The target is a response regulator from Paenibacillus; the sequence may be one domain of it.

Target sequence: MDTILVVTDDSEIQDVFHAYLRNEGYFVIKVADGLETLNLVKSISFELVILDIQMLRTDSIQACIKIWKMSDTPMVLIKDLSKKT

Starting binder, a nanobody numbered sequentially from its first residue: QVQLVESGGGSVQAGGSLRLSCAASGSLFRYLTFGWFRQAPGKEREGVAALAVYYGNTYYADSVKGRFTVSLDNAKNTVYLQMNSLKPEDTALYYCAADPNVGRVSLDPSKYEYWGQGTQVTVSA

A model of the two together, with the target as the first chain:
């Protein structure tokens, strides 16, 4: 079963993507921390990583760059217009 | 993908102790958050305790703090609920629940995708 990682600190966004992607037949792991995303990508072969740009901090940005440099895992950046903070 | 089996329920007198176990199937145990829930007859299901395996962080309902402790055994893919100083009010059907969420504990049952069938705990006066 293909596994997708959802990276956001917003529990409502986690729930929306979880429900949608589970309905499409994916196994979904959720995490709120960009640094933990790096550890997970090293440990699990994800089909896709979905990253919420609204949660990005300086240290999370550096982690995302490191993941991109060290992995062929596809990444999609999302923006939740309802959560413009 | 995750199947949960609870065990360890039973009958005990007030002041006694029980330990519940929740064995999880699958290779992703370390990425799960577990919750223990209970439902007494005529009442809504309520969260009791939660544990996120990856960080080991826990959270407890106020009604059980100091009496209940969650723990885990990574080798057995099992989470435990140690229940001490049991009261008749603790009588309920206890459920184990799990969700693949790294580090975020919750006592909200809507946050959990996988559920066990429940194990009965009865505390007599």

Every structure and every binding outcome below is computed by a model; none of it is an experimental measurement.

## Step 1: position 104

I need a binder at least as good as the running best, which for now is the starting design. Does the variant with proline in place of Arg104 clear that bar?

No, it is predicted to fall far short. Arg104 sits in CDR3, where its side chain hydrogen-bonds to the backbone of target Asp9, packs against that residue, and hydrogen-bonds to target Gln14. Proline has no charged or hydrogen-bonding side chain to replace any of this, and its ring restricts the backbone, which may disturb the loop as well. The model can't place the variant reliably, so its new contacts are unknown. Arg104 stays.

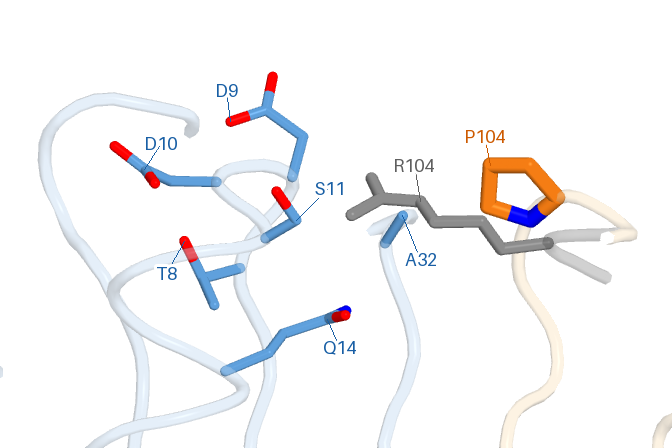
Close-up of proline in place of Arg104, with the old side chain gray, the new one orange and target residues including Asp9 and Gln14 blue. These views use one predicted model apiece and draw its polar contacts as dashes; the text goes by what most predictions agree on, which may be fewer bonds.

## Step 2: positions 101 and 104

Does putting glutamine in place of Asn101, together with threonine in place of Arg104, reduce binding to the target?

No, predicted binding holds at about the same level. Gln101 does what Asn101 did: it hydrogen-bonds to target Gln14 and packs on target Lys30. Thr104 gives up the arginine's contacts with Asp9 and Gln14 and only grazes target Ala32. Elsewhere, the binder's Tyr114 gains a hydrogen bond to target Arg22, which may help offset that loss. The two mutations come together, so their separate effects stay unknown, and neither is carried forward.

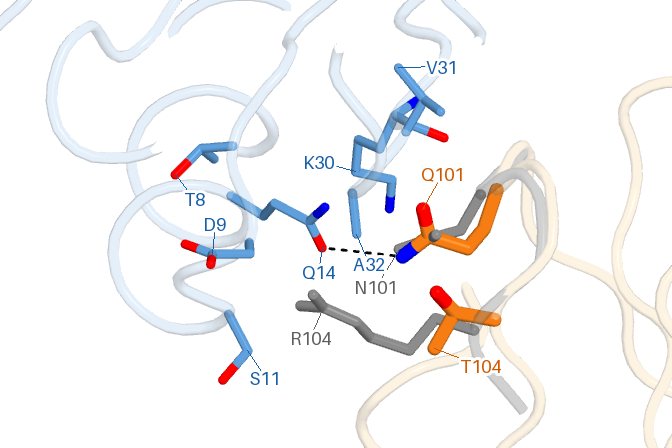
Close-up of glutamine in place of Asn101 and threonine in place of Arg104, with target residues including Asp9, Gln14, Lys30 and Ala32.

## Step 3: positions 100 and 107

Does glycine in place of Pro100, combined with isoleucine in place of Leu107, do anything to binding at all?

Not really; the prediction is neutral. Pro100 packs on target Phe27 and Ile29, and its backbone pairs with the backbone of target Lys30. Gly100 has no side chain to pack with, but it keeps the backbone pairing and its backbone makes a further hydrogen bond to Lys30. The binder's Val2 also moves onto Phe27. These gains plausibly balance the lost packing. Residue 107 has no lasting contact with the target before or after. The running best is unchanged.

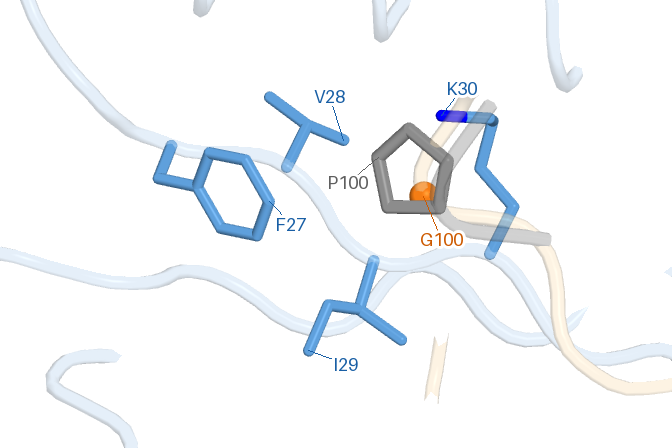
Close-up of glycine in place of Pro100, with target residues Phe27, Val28, Ile29 and Lys30.

## Step 4: position 54

If we make the mutation to tryptophan in place of Tyr54, do we lose affinity?

No, predicted affinity is kept, with no clear gain either. Tyr54, in CDR2, makes only slight contact with target Glu36 and Asn39. Trp54 packs on both and adds a hydrogen bond to Glu36. On paper that is a richer interface, yet the predicted outcome barely moves, and the contacts don't explain why. Tyr54 remains in the running best.

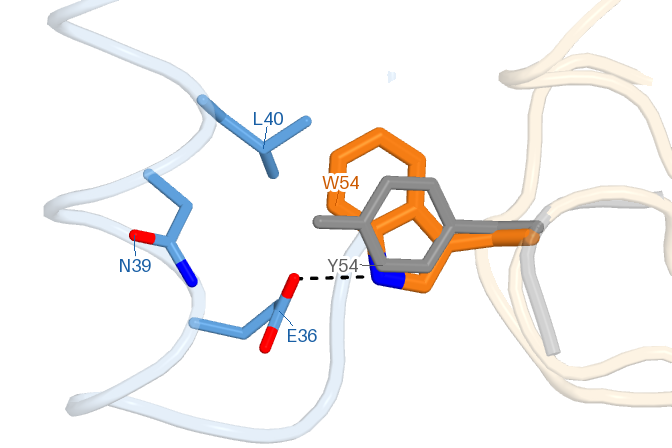
Close-up of tryptophan in place of Tyr54, with target residues Glu36, Asn39 and Leu40.

## Step 5: positions 55 and 100

Tell me whether phenylalanine in place of Tyr55, made along with asparagine in place of Pro100, leaves the binder binding the target better or worse than the running best.

Worse, and by a large predicted margin. Tyr55 packs on target Glu36 and hydrogen-bonds to it; phenylalanine lacks the hydroxyl group and can't keep that bond. Pro100 packs on Phe27 and Ile29, a greasy surface that probably suits polar asparagine less well. The modelled position of this variant is too uncertain to read contacts from, and nothing here separates the two mutations. Both are dropped.

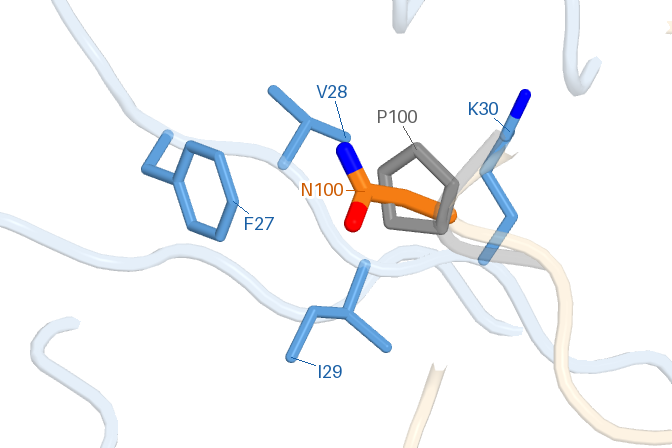
Close-up of asparagine in place of Pro100, with target residues Phe27, Val28, Ile29 and Lys30.

## Step 6: positions 31 and 113

I need a binder at least as good as the running best. Does the variant with lysine in place of Tyr31 and aspartate in place of Glu113 clear that bar?

No, the model expects it to fall far short. Tyr31, in CDR1, packs on target Leu40 and Ile44. Glu113, in CDR3, forms a salt bridge with target Arg22, packs on it, and hydrogen-bonds to target His18. Lysine brings a charge to a hydrophobic patch, while aspartate keeps the negative charge on a shorter side chain; either could hurt. The variant has no dependable predicted placement, so the blame can't be divided. The running best keeps Tyr31 and Glu113.

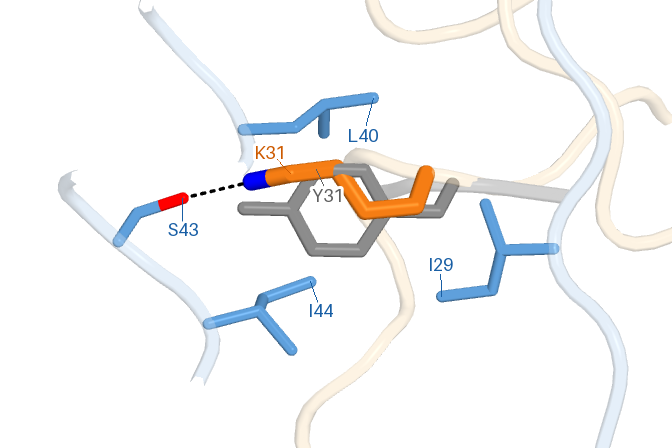
Close-up of lysine in place of Tyr31, with target residues Ile29, Leu40, Ser43 and Ile44.

## Step 7: positions 55 and 101

Does arginine in place of Tyr55, paired with glutamine in place of Asn101, reduce binding to the target?

No, it is predicted to increase it, and by a lot. Where Tyr55 offers target Glu36 a hydrogen bond and some packing, Arg55 packs on it and forms a salt bridge. Gln101 repeats the contacts of Asn101, with Gln14 and Lys30. The binder's Val102 now packs on Glu36 too. The likeliest reason is the positive charge placed against an acidic residue, though the pair is not tested separately. Arg55 and Gln101 both enter the running best.

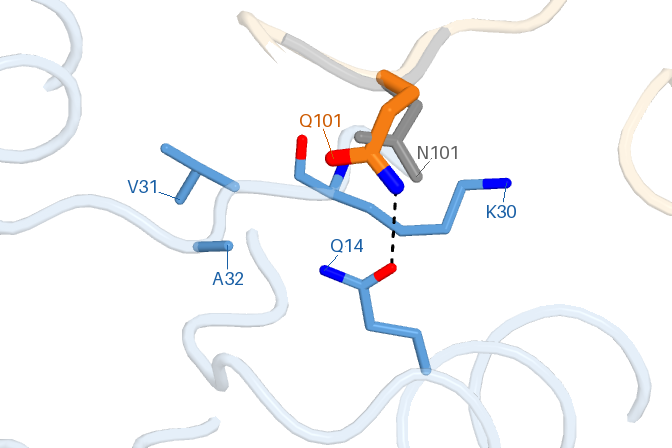
Close-up of glutamine in place of Asn101, with target residues Gln14, Lys30, Val31 and Ala32.

## Step 8: positions 102 and 111

Does threonine in place of Val102, with arginine in place of Lys111, do anything to binding at all?

Yes, it weakens it greatly in the prediction. Yet most contacts survive. Thr102 keeps the backbone pairing with target Lys30 and the packing on Val31 and Leu40, and trades packing on Glu36 for a hydrogen bond to it. Arg111 keeps the lysine's salt bridge with target Asp15 and adds a hydrogen bond to Gln14. The contacts therefore don't account for the drop; threonine's added polarity beside Val31 and Leu40 is one possible cause. Val102 and Lys111 stay.

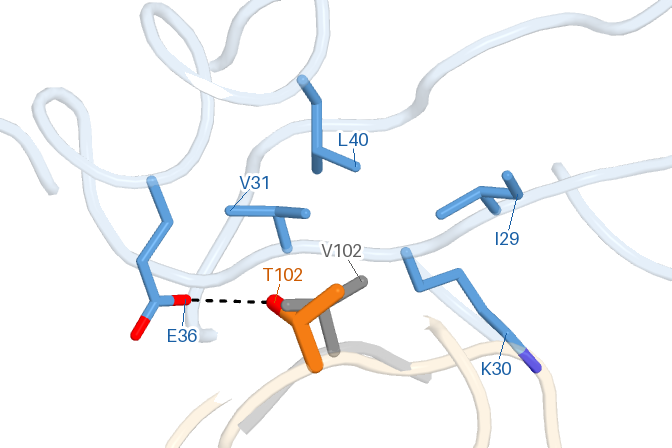
Close-up of threonine in place of Val102, with target residues Ile29, Lys30, Val31, Glu36 and Leu40.

## Step 9: positions 103 and 113

If we make the mutations to arginine in place of Gly103 and glutamine in place of Glu113, do we lose affinity?

Yes, predicted affinity falls sharply. Gly103 only brushes target Glu36, so arginine introduces a large charged side chain where there was none. Glu113 holds Arg22 through a salt bridge and His18 through a hydrogen bond; glutamine is neutral and can't form the salt bridge. That lost charge is a plausible cause, but the bulk at 103 may matter too, and the model gives no trustworthy placement to decide between them. Neither mutation is kept.

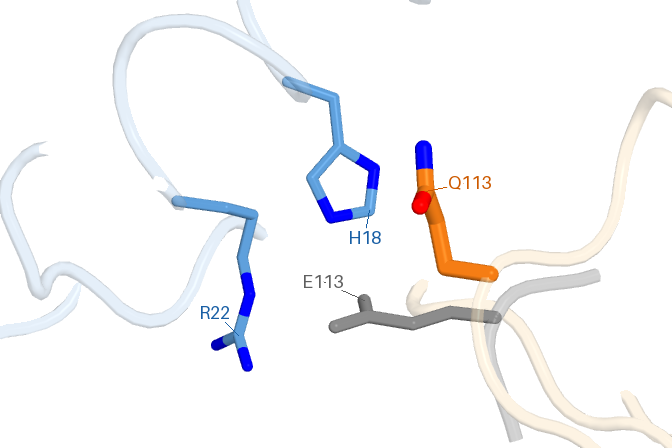
Close-up of glutamine in place of Glu113, with target residues His18 and Arg22.

## Step 10: position 31

Tell me whether aspartate in place of Tyr31 leaves the binder binding the target better or worse than the running best.

Worse, by a wide predicted margin. Tyr31 still packs on target Leu40 and Ile44 in the running best. Aspartate is smaller, carries a negative charge and has no aromatic ring, so it probably gives those two residues less to pack against. How it actually sits is unclear, because the model finds no reliable placement. This is a single mutation, so the predicted loss belongs to it, at least in this version of the binder. Tyr31 stays.

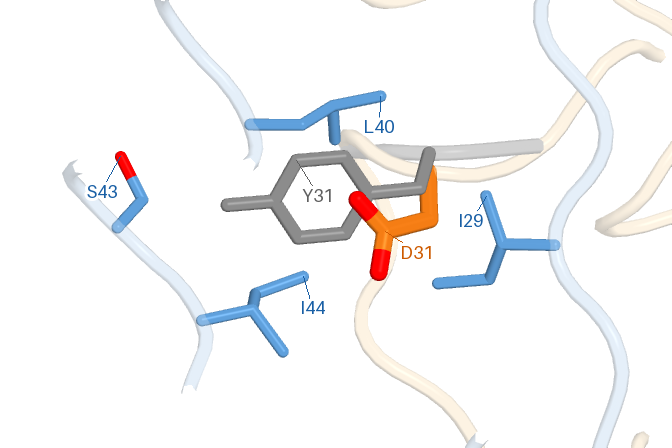
Close-up of aspartate in place of Tyr31, laid onto the earlier design's pose, with target residues Ile29, Leu40, Ser43 and Ile44.

## Step 11: positions 31 and 114

I need a binder at least as good as the running best. Does the variant with leucine in place of Tyr31 and methionine in place of Tyr114 clear that bar?

No, by prediction it falls far short. Leu31 keeps the packing on Leu40 and Ile44. Tyr114, however, hydrogen-bonds to target Arg22, and Met114 has no lasting contact at all. Other parts of the interface shift: Val102 loses its packing on Glu36 and Leu40, and Glu113 loses its hydrogen bond to His18. The binder's Arg30 gains a hydrogen bond to target Ser43, and Arg55 a salt bridge with Asp33. The scattered losses may outweigh these gains, but the two mutations can't be told apart. The running best stands.

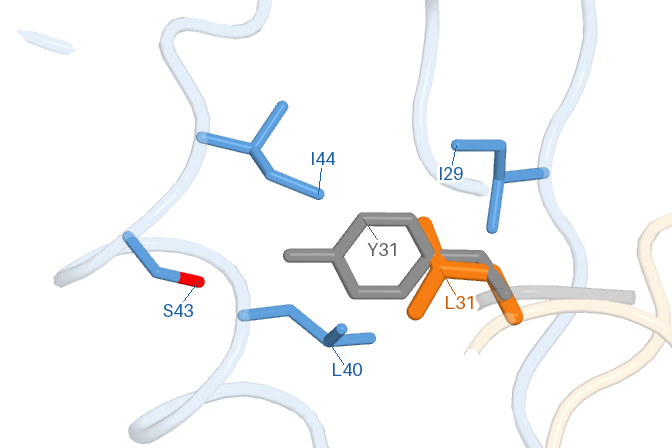
Close-up of leucine in place of Tyr31, with target residues Ile29, Leu40, Ser43 and Ile44.

## Step 12: position 54

Does aspartate in place of Tyr54 reduce binding to the target?

Yes, the model predicts a plain reduction. In the running best, Tyr54 packs on target Glu36 and hydrogen-bonds to Asn39. Asp54 puts a negative charge close to Glu36, which is negative as well, and repulsion between them is the likely reason. Tyr54 is retained.

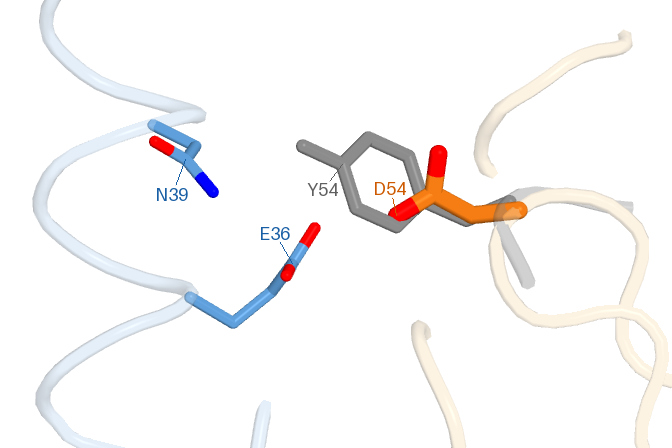
Close-up of aspartate in place of Tyr54, with target residues Glu36 and Asn39.

## Step 13: positions 100 and 107

Does phenylalanine in place of Pro100, together with isoleucine in place of Leu107, do anything to binding at all?

Yes, it is predicted to strengthen it clearly. Pro100 packs on target Phe27, Val28 and Ile29. Phe100 packs on Phe27 and Ile29, keeps the backbone pairing with Lys30, and adds a second hydrogen bond from its own backbone to that residue. A large aromatic side chain plausibly suits this hydrophobic surface. Residue 107 again has no lasting contact, so any contribution from it would not show in the contacts. Phe100 and Ile107 join the running best.

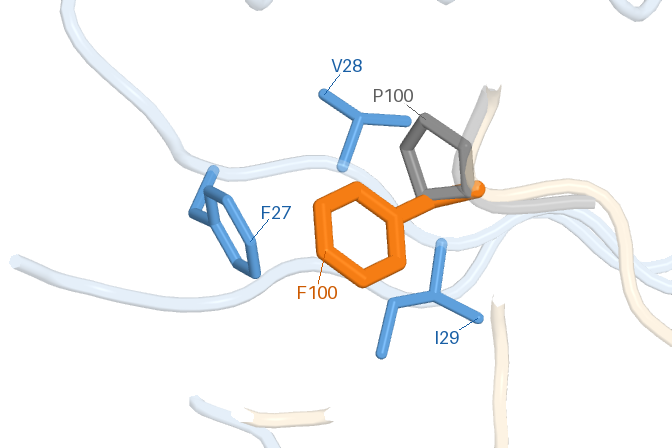
Close-up of phenylalanine in place of Pro100, with target residues Phe27, Val28 and Ile29.

## Step 14: position 54

If we make the mutation to serine in place of Tyr54, do we lose affinity?

No, we gain it, according to the prediction, and the gain is clear. Tyr54 packs on Glu36 and Asn39 and hydrogen-bonds to Asn39. Ser54 gives all that up for one hydrogen bond to Glu36. Contact for contact this looks like a loss, so the contacts don't fully explain the result. Perhaps a small, uncharged polar group is simply enough beside Glu36. Ser54 is carried forward.

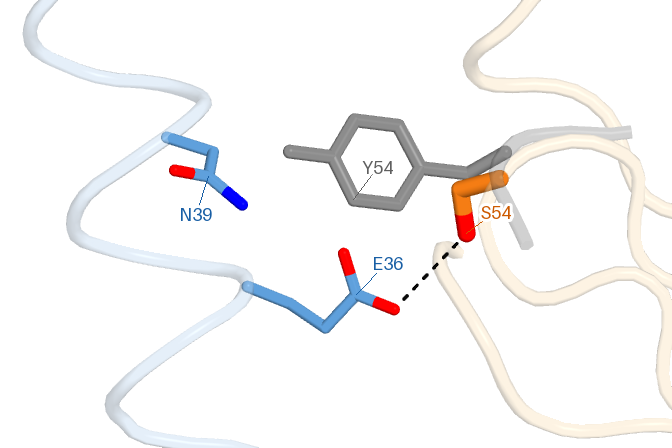
Close-up of serine in place of Tyr54, with target residues Glu36 and Asn39.

## Step 15: position 31

Tell me whether aspartate in place of Tyr31, now made on the updated running best, leaves the binder binding the target better or worse.

Neither; predicted binding looks about equal. Tyr31 here packs on Leu40 and Ile44 and hydrogen-bonds to target Ser43, while Asp31 keeps only the packing on Leu40. The same mutation is far more costly in step 10, before Phe100, Ile107 and Ser54 are present. The surroundings evidently matter, but the contacts don't show how. With no gain, Tyr31 remains.

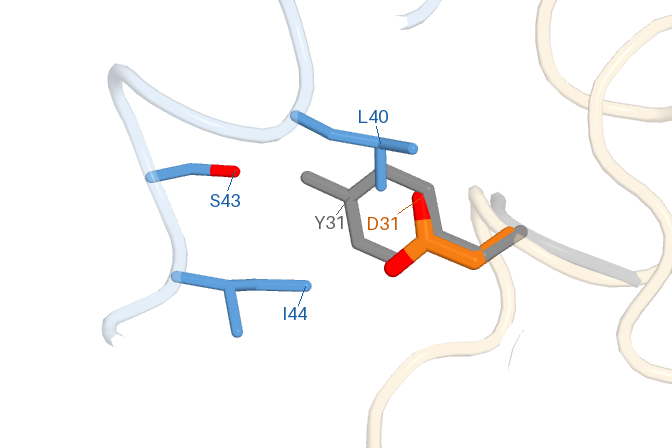
Close-up of aspartate in place of Tyr31, with target residues Leu40, Ser43 and Ile44.

## Step 16: positions 55 and 99

I need a binder at least as good as the running best. Does the variant with isoleucine in place of Arg55 and glutamate in place of Asp99 clear that bar?

No, it is predicted to fall short. Arg55 forms a salt bridge with target Glu36; Ile55 can only pack on it. Asp99 forms a salt bridge with target Lys30; Glu99 has the same charge but barely reaches that lysine. Losing both charge pairs is the probable reason, though their shares are unknown. Arg55 and Asp99 stay.

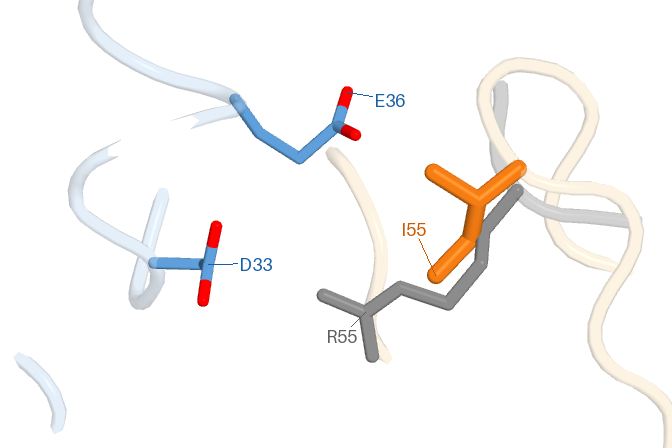
Close-up of isoleucine in place of Arg55, with target residues Asp33 and Glu36.

## Step 17: positions 100 and 114

Does asparagine in place of Phe100, alongside leucine in place of Tyr114, reduce binding to the target?

Yes, the predicted reduction is large. Asn100 keeps the backbone pairing with Lys30 and gains hydrogen bonds to His18 and to the backbone of Val28, but loses the packing on Phe27 and Ile29. Leu114 packs on Phe27, which Tyr114 only skims. Further away, Ser54 loses Glu36, Asp99 loses its salt bridge with Lys30, and Gln101 loses Gln14, while the binder's Arg104 ends up near the like-charged Lys30. The new contacts probably don't repay these losses. Neither mutation is kept.

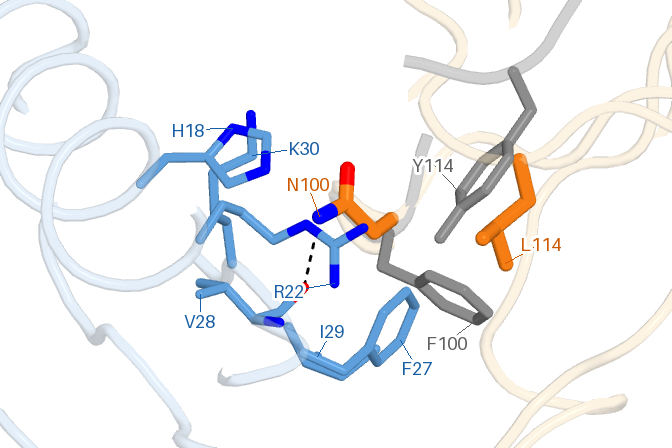
Close-up of asparagine in place of Phe100 and leucine in place of Tyr114, with target residues including His18, Phe27, Ile29 and Lys30.

## Step 18: position 100

Does asparagine in place of Phe100, this time alone, do anything to binding at all?

Yes, it is predicted to weaken it, plainly but less than the pair in step 17. Asn100 packs on Ile29 and keeps the backbone pairing with Lys30, but loses Phe27 and the extra backbone hydrogen bond. Leu28 shifts from Phe27 to Ile44, and Arg55 packs on Glu36 without its salt bridge. A small polar side chain is probably a poorer match for this hydrophobic surface than an aromatic one. Phe100 stays.

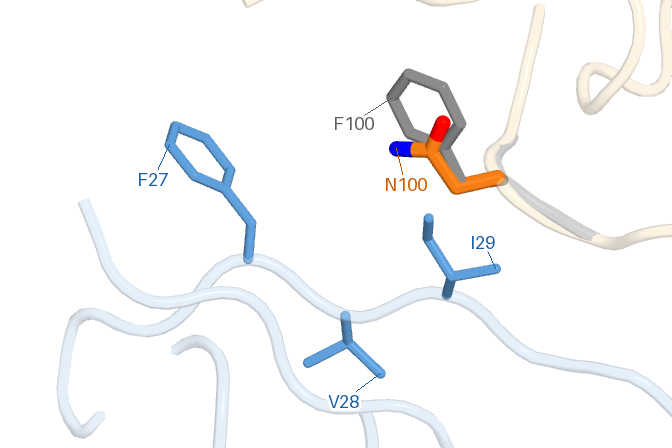
Close-up of asparagine in place of Phe100, with target residues Phe27, Val28 and Ile29.

## Step 19: positions 100 and 113

If we make the mutations to isoleucine in place of Phe100 and tyrosine in place of Glu113, do we lose affinity?

Yes, predicted affinity falls steeply. Isoleucine is still hydrophobic but has no aromatic ring for Phe27 and Ile29. Tyrosine lacks the negative charge that lets Glu113 form a salt bridge with Arg22. The second change looks the more damaging on charge grounds, but the model offers no dependable placement and the mutations aren't separated. The running best is unchanged.

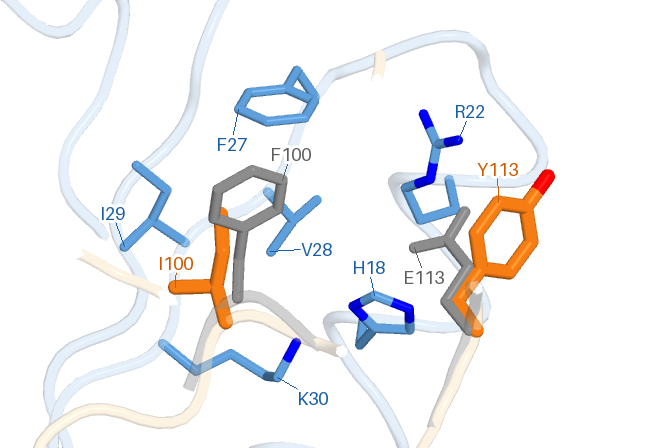
Close-up of isoleucine in place of Phe100 and tyrosine in place of Glu113, laid onto the earlier design's pose, with target residues including His18, Arg22, Phe27 and Ile29.

## What this target wants from a binder

The overall best is the design reached in step 14. It differs from the start by Ser54, Arg55, Phe100, Gln101 and Ile107, and is predicted to bind far better.

Final binder: QVQLVESGGGSVQAGGSLRLSCAASGSLFRYLTFGWFRQAPGKEREGVAALAVSRGNTYYADSVKGRFTVSLDNAKNTVYLQMNSLKPEDTALYYCAADFQVGRVSIDPSKYEYWGQGTQVTVSA

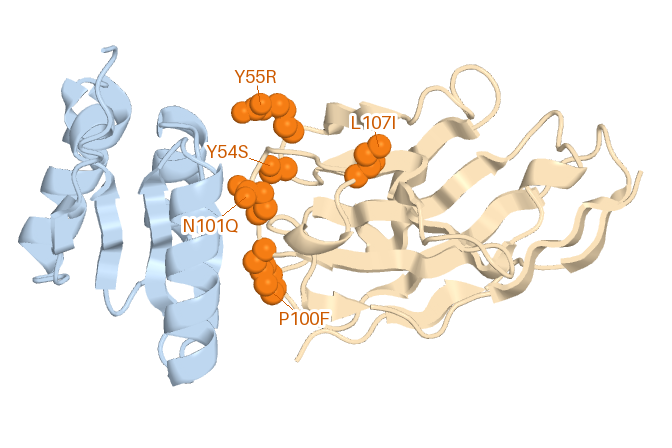
The whole final complex, with the target pale blue, the binder pale orange and the side chains that differ from the start shown as orange spheres.

The predictions favor matching the target's charges. Position 55 wants a positive side chain against Glu36, and its neighbor at 54 does best with a small, uncharged polar one; aspartate there is unfavorable. Position 113 appears to want glutamate for Arg22 and His18, since aspartate, glutamine and tyrosine all appear in much weaker variants, though always with a second mutation. Asp99 against Lys30 and Lys111 against Asp15 look worth keeping, on similarly shared evidence.

Position 100 favors a large aromatic side chain over Phe27 and Ile29, with its backbone paired to Lys30. Asparagine is worse there even alone. Val102 is best left in place, although its replacement is tested only alongside another. Gln101 serves well against Gln14 and Lys30.

Tyr31 is a sensible default over Leu40 and Ile44, but its importance depends on the rest of the binder. At 104, avoid proline; arginine's contacts with Asp9 are useful but perhaps not essential, as threonine holds up in one paired variant. Position 107 makes no lasting contact, so the interface gives little guidance there.